A tryptophan on a loop was the most distinctive residue of this site on a YdhG-like domain-containing protein from Cytophagales. Beside it lay strands bearing aromatic and aliphatic side chains, and further loops carrying lysine and arginine. The binder was a helical minibinder of 69 residues.

Target: MYLSQIRVASLPPNIVGMKTLDNFYASLPDATQSCLLALRDLILAQSERLTPAWKWNTPFFDYKGRYLFYLSARHKKLDCPYIGVVNGNEFDHPALTLGNRAQIKIMFINPEEDLPVEQITEVLQLAMAQRDQPNSRT

Starting binder: ENFVEEMLKNNKTYKREFNKAISILRRVKDDEEIEEALEEIAEFFRIEFDLDPDEPAELFLYMKRKVRQ

The two are predicted to dock like this:
Amino acid sequence: MYLSQIRVASLPPNIVGMKTLDNFYASLPDATQSCLLALRDLILAQSERLTPAWKWNTPFFDYKGRYLFYLSARHKKLDCPYIGVVNGNEFDHPALTLGNRAQIKIMFINPEEDLPVEQITEVLQLAMAQRDQPNSRT
Amino acid sequence: ENFVEEMLKNNKTYKREFNKAISILRRVKDDEEIEEALEEIAEFFRIEFDLDPDEPAELFLYMKRKVRQ
Repeated sequence: MYLSQIRVASLPPNIVGMKTLDNFYASLPDATQSCLLALRDLILAQSERLTPAWKWNTPFFDYKGRYLFYLSARHKKLDCPYIGVVNGNEFDHPALTLGNRAQIKIMFINPEEDLPVEQITEVLQLAMAQRDQPNSRT
Repeated sequence: ENFVEEMLKNNKTYKREFNKAISILRRVKDDEEIEEALEEIAEFFRIEFDLDPDEPAELFLYMKRKVRQ
């Protein structure tokens, strides 16, 4: 295996990301699909600087060109959707849990209930505000 | 403690591929190319080790920090 030169240099970019992303949502069971589409819309509504992306077989959301959020349809253990917050370790919110992660926190979502829009919005806004703080080195 | 460190400790194949990935990343000079390489390396690990959605992202961040030190 030539992970080094061949995989890095010759791997195509994620060129079918948007088409695969639509197929990802379309393939979900009804309640989970409705939940994740509502979450997608809620996330994208927070800022014009948020854009959808497809990475690692997962819908991501880039903020100012850098990964900030993602959605998972199913946690392996709890069998429910969650929102991932990249660098969520840098702030606290009661709805976010670190678990066995180092830099990502997640928020579990019950797909059978109305979205907790106020809590989700608080999390999303905190994450963007953290990213908007001056970074001494980039 | 975190899953990347657990895998490095407990899985020889993972550790071998991780060390190859770090070696590659340290030879890349351009920050934008490092980001692209990290994305592709994390995708490689996702497939080879059947990772959960948050695991490639944690690996991405872990490797990025390690290379910048």

All structures and binding changes described here were computed, and none was observed in an experiment.

At the start, the binder's third and fourth helices surrounded that tryptophan, target W56. Binder E58 hydrogen-bonded to the backbone of target A102, Q103 and I104, while binder D52 and D54 formed salt bridges with target K76 and R101, respectively. Each mutant was made from the best design so far and compared with it.

The predicted effect of D31->N + E43->G + Y62->R on binding was strongly detrimental. No reliable pose emerged. The original residues had made little contact, with binder E43 grazing target W56 and binder Y62 grazing target Q103. Glycine may have destabilized the third helix, but the contacts did not explain the loss.

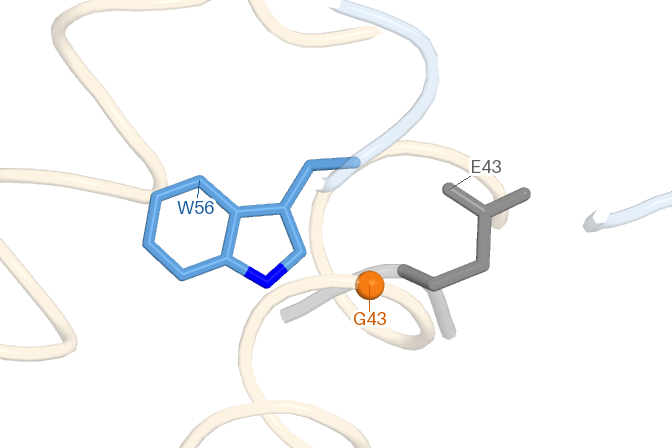
E43->G near target W56, with the old side chain gray, the new one orange and target residues blue. Dashes in these pictures mark polar contacts in a single prediction; the description keeps to bonds found in a majority of the models.

The N2->W + I24->Y + A57->F mutant was predicted to bind less tightly. At binder position 57, phenylalanine reached beyond target W56 to target F60, Y67, V86 and I104. However, the pose shifted, the new tryptophan lay against target N100 rather than A102, and hydrogen bonds to the backbone of target N100 and Q103 disappeared. The added hydrophobic contact apparently did not compensate.

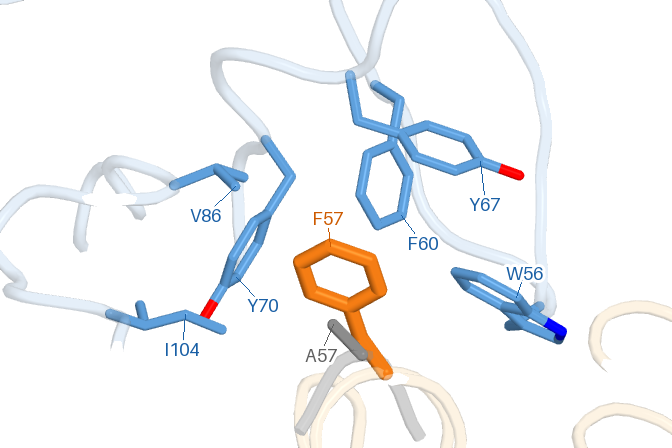
A57->F with target W56, F60, Y67, Y70, V86 and I104.

With A42->V, the modelled interface bound better, and the mutation was carried forward. Both residues packed against target W56 from the third helix, but valine's extra methyl groups probably fitted the ring more snugly. Nearby, binder A57 exchanged its contact with target W56 for one with target F60.

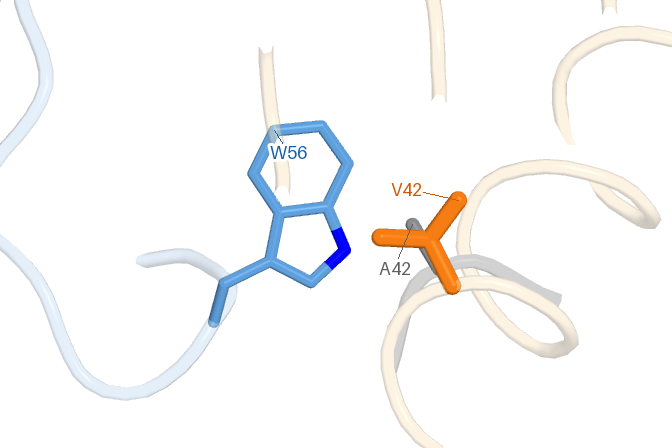
A42->V beside target W56.

The computed effect of D50->Y + D52->E + F60->V was unfavorable. Binder F60 had touched both target W56 and Y67, whereas valine reached only the tryptophan. Glutamate at binder position 52 stayed against target K76 but lost the salt bridge, despite keeping the charge. Either loss could have mattered, while position 50 made no lasting contact before or after.

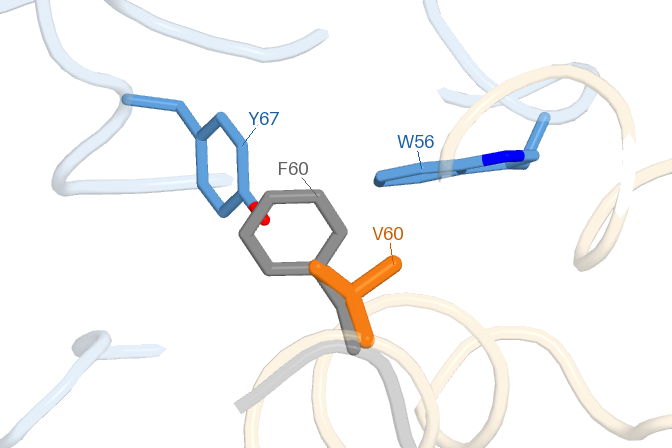
F60->V with target W56 and Y67.

The N2->Y + V42->M + E43->I mutant was expected to bind far less tightly. It had no dependable pose to inspect. Methionine may have been too long for the space valine filled against target W56, though the other mutations could equally have been responsible.

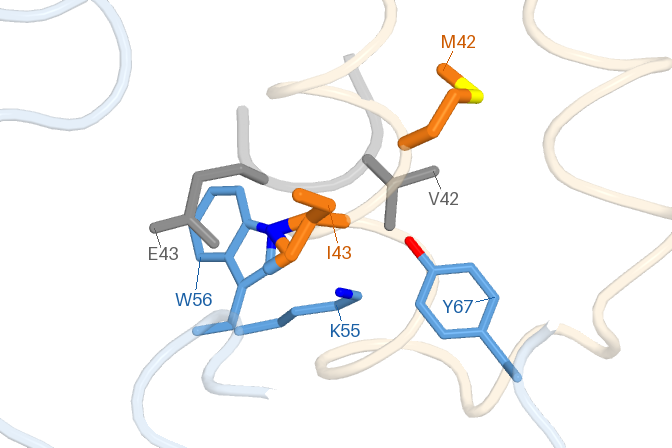
V42->M + E43->I with target K55, W56 and Y67.

For I24->V + F44->Y + D50->A, predicted binding was about the same, and the mutations were not kept. Binder position 24 moved from target Y2 to Q5 and I6, and position 44 from target Y2 and I6 to V8 and L11. This easy exchange of partners suggested that the target's N-terminal segment offered no specific pocket.

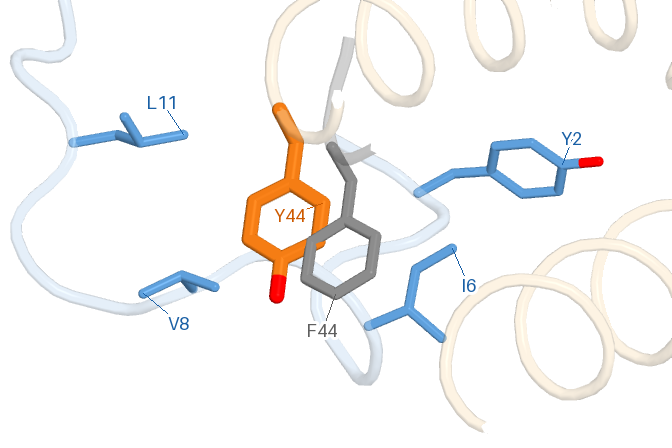
F44->Y with target Y2, I6, V8 and L11.

The modelled effect of F3->I + E39->Q on binding was detrimental. Isoleucine preserved the main-chain hydrogen bond to target N100 and added packing there. Glutamine kept the backbone hydrogen bond with target W56 but lost the bond to target Y67. A carboxylate accepts a hydrogen bond from a tyrosine hydroxyl more strongly than an amide does, which made position 39 the likelier cause.

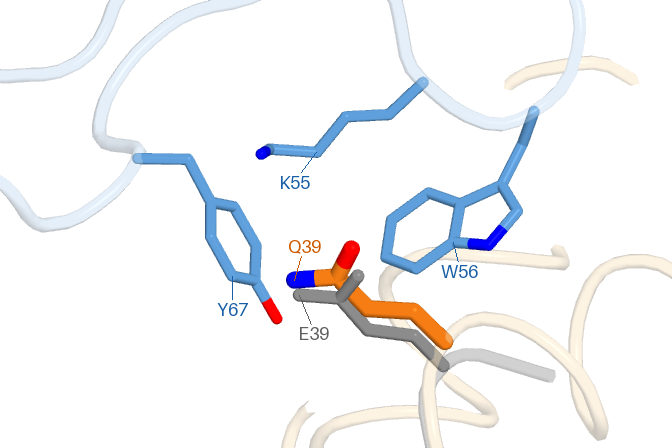
E39->Q with target K55, W56 and Y67.

The E43->L + F44->M + R65->Y mutant was predicted to bind much more weakly. Leucine packed against target W56, which glutamate had only brushed, but methionine let go of the target's N-terminal segment and the pose moved. Binder E39 lost its bond to target Y67, and binder R46 traded its packing on target W56 and N57 for hydrogen bonds. The new nonpolar contact may thus have come at its neighbors' expense.

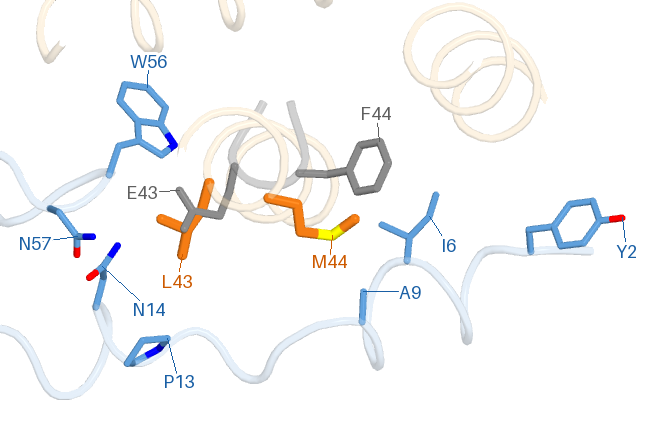
E43->L + F44->M with target W56, N57 and N-terminal residues including Y2 and I6.

With E58->T, the computed interface bound far worse. Glutamate had lain along target R101, A102 and I104 and hydrogen-bonded to the backbone from A102 to I104. Threonine merely grazed target I104, presumably being too short and lacking the charge that suits backbone amides. The binder's N-terminus also lost its hydrogen bond to target N100.

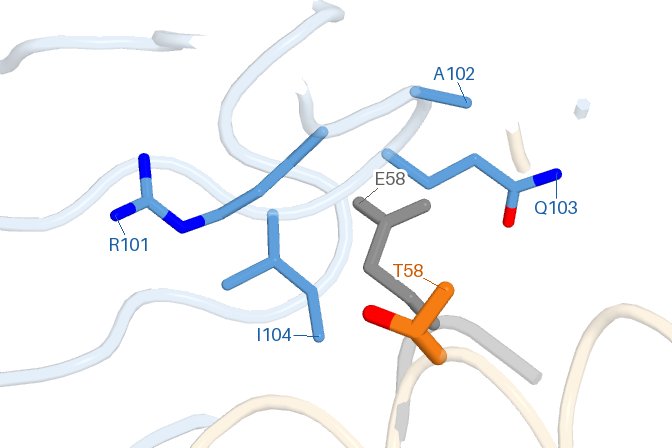
E58->T with target R101, A102, Q103 and I104.

The predicted effect of N2->V + D52->W + F60->L was strongly unfavorable. Tryptophan lay against target R74 and K76 but could not form aspartate's salt bridge, although binder E55 picked one up with K76 as the pose shifted. Leucine, like valine before it, touched target W56 but missed Y67, hinting again that binder position 60 needed phenylalanine's reach.

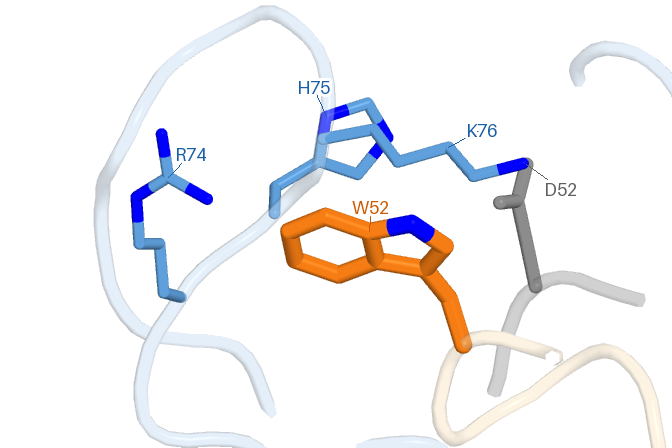
D52->W with target R74, H75 and K76.

The N2->Q + F44->M mutant was expected to bind less tightly. Glutamine still packed on target A102, and this time methionine stayed against target Y2 and I6. With the partners unchanged, the contacts offered no explanation.

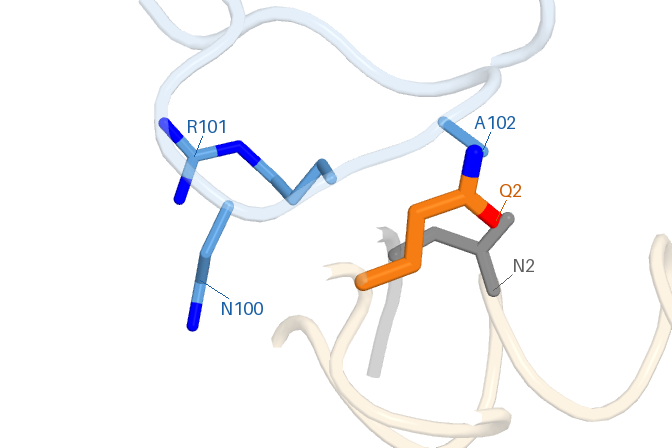
N2->Q with target N100, R101 and A102.

For D54->K, the modelled interface bound far worse. No credible pose remained. Aspartate, at the start of the fourth helix, had packed against target Y70 and formed a salt bridge with target R101. Reversing its charge probably turned that attraction into repulsion.

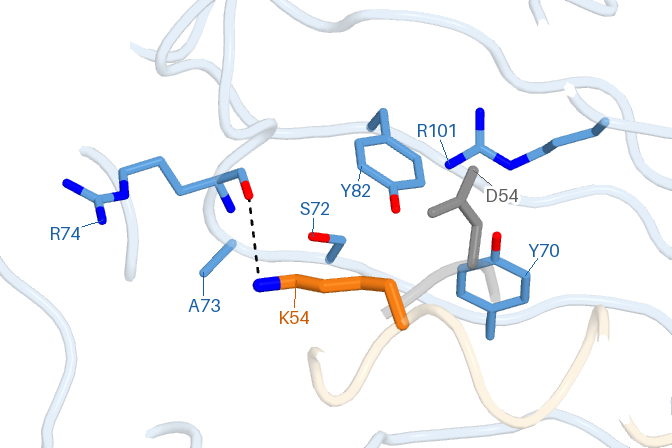
D54->K among target residues including Y70, Y82 and R101.

The computed effect of F45->H + F60->Y on binding was severely detrimental. Again the pose was too uncertain to interpret. Binder F60 had sat against target W56 and Y67, where an added hydroxyl might not fit. Binder F45 had hardly touched the target, so histidine there may instead have disturbed the binder's own packing.

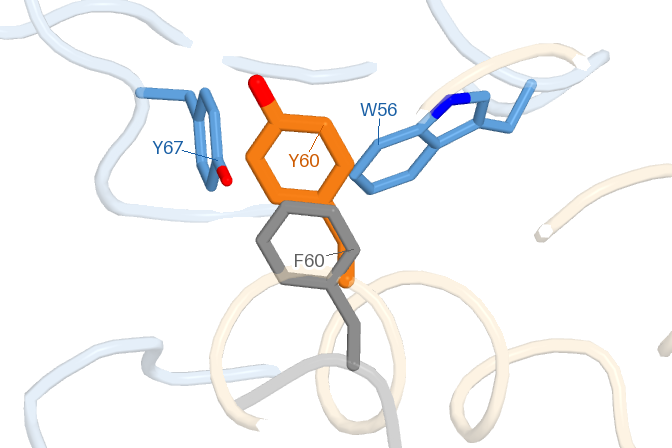
F60->Y with target W56 and Y67.

The A37->R + F44->H mutant was predicted to bind more tightly, and both mutations were kept. Alanine had packed on target L3, and phenylalanine on target Y2 and I6, yet neither replacement made a lasting contact. The contacts did not explain the gain, though they suggested that gripping the target's N-terminal segment was unnecessary.

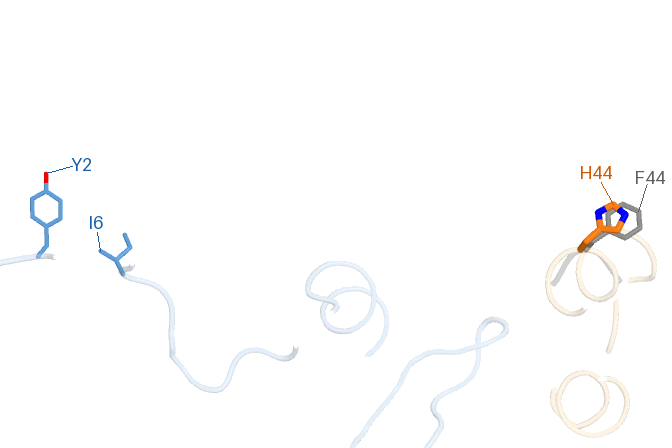
F44->H with target Y2 and I6.

With D54->F + E58->D + R65->Y, the modelled interface bound far worse. Phenylalanine still touched target R101 but gave up aspartate's salt bridge, along with the contacts it had by then made with target Y82. The shorter acid at binder position 58 bonded to the backbone of target A102 and Q103 but no longer reached I104, and the pose shifted. Both changes fitted the earlier single mutants, though their shares could not be separated.

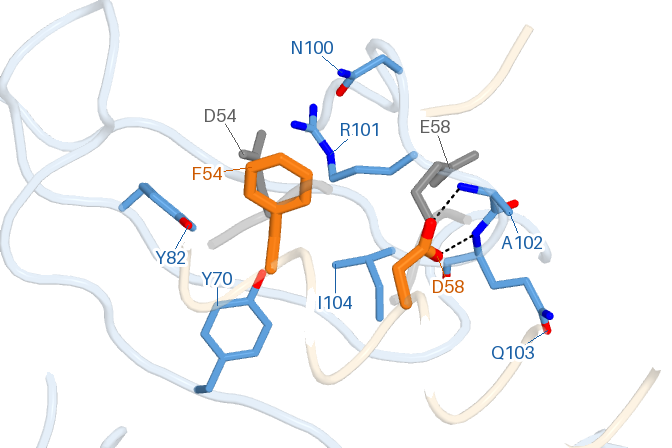
D54->F + E58->D with target residues including Y82, R101, A102, Q103 and I104.

The predicted effect of F3->M + S23->K + P56->T on binding was favorable, and all three were retained. Methionine kept the main-chain bond to target N100 and added packing on N100 and R101. Threonine packed against target W56 as proline had, while lysine made no steady contact. Binder R46 gained a hydrogen bond to the backbone of target W56, and binder P53 settled against target T58 and Y70. No one mutation could be given the credit.

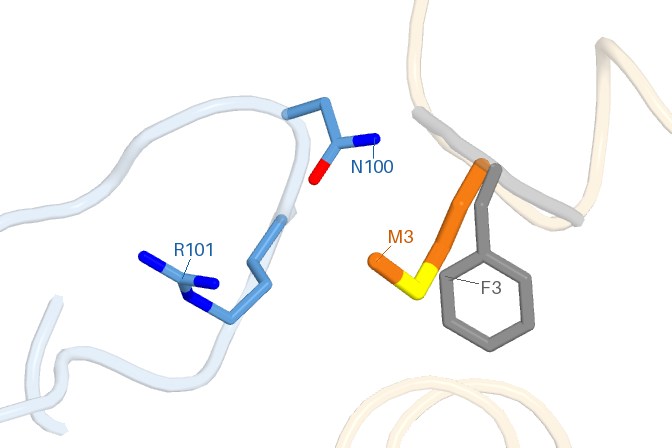
F3->M with target N100 and R101, the old binder overlaid on the new pose.

That mutant was the best design overall, combining F3->M + S23->K + A37->R + A42->V + F44->H + P56->T. Its interface was modelled with confidence, and it was predicted to bind far better than the starting design.

Final binder: ENMVEEMLKNNKTYKREFNKAIKILRRVKDDEEIEERLEEIVEHFRIEFDLDPDETAELFLYMKRKVRQ

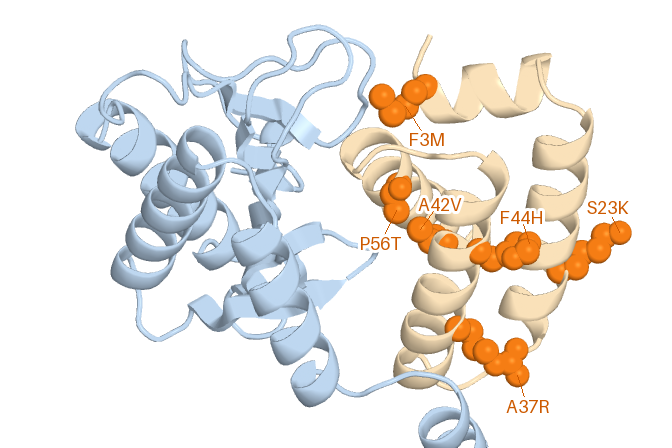
The final complex, with the target pale blue, the binder pale orange and side chains that differ from the start as orange spheres.

The predictions favored a binder that enclosed target W56 with well-fitted side chains, notably valine at binder position 42 and phenylalanine at 60, which also reached target Y67. Binder L61 supplied further nonpolar contact at target V86 and I104. The clearest requirements were acidic: glutamate at binder position 58 for the backbone of target A102 to I104, and aspartate at 54 for target R101. Less direct evidence supported glutamate at 39 for target Y67, aspartate at 52 for target K76, and methionine at 3 against target N100 and R101. The predictions argued against shortening, neutralizing or reversing those acids, replacing binder F60, or adding bulk that displaced the pose, and they showed no need to hold the target's N-terminal segment.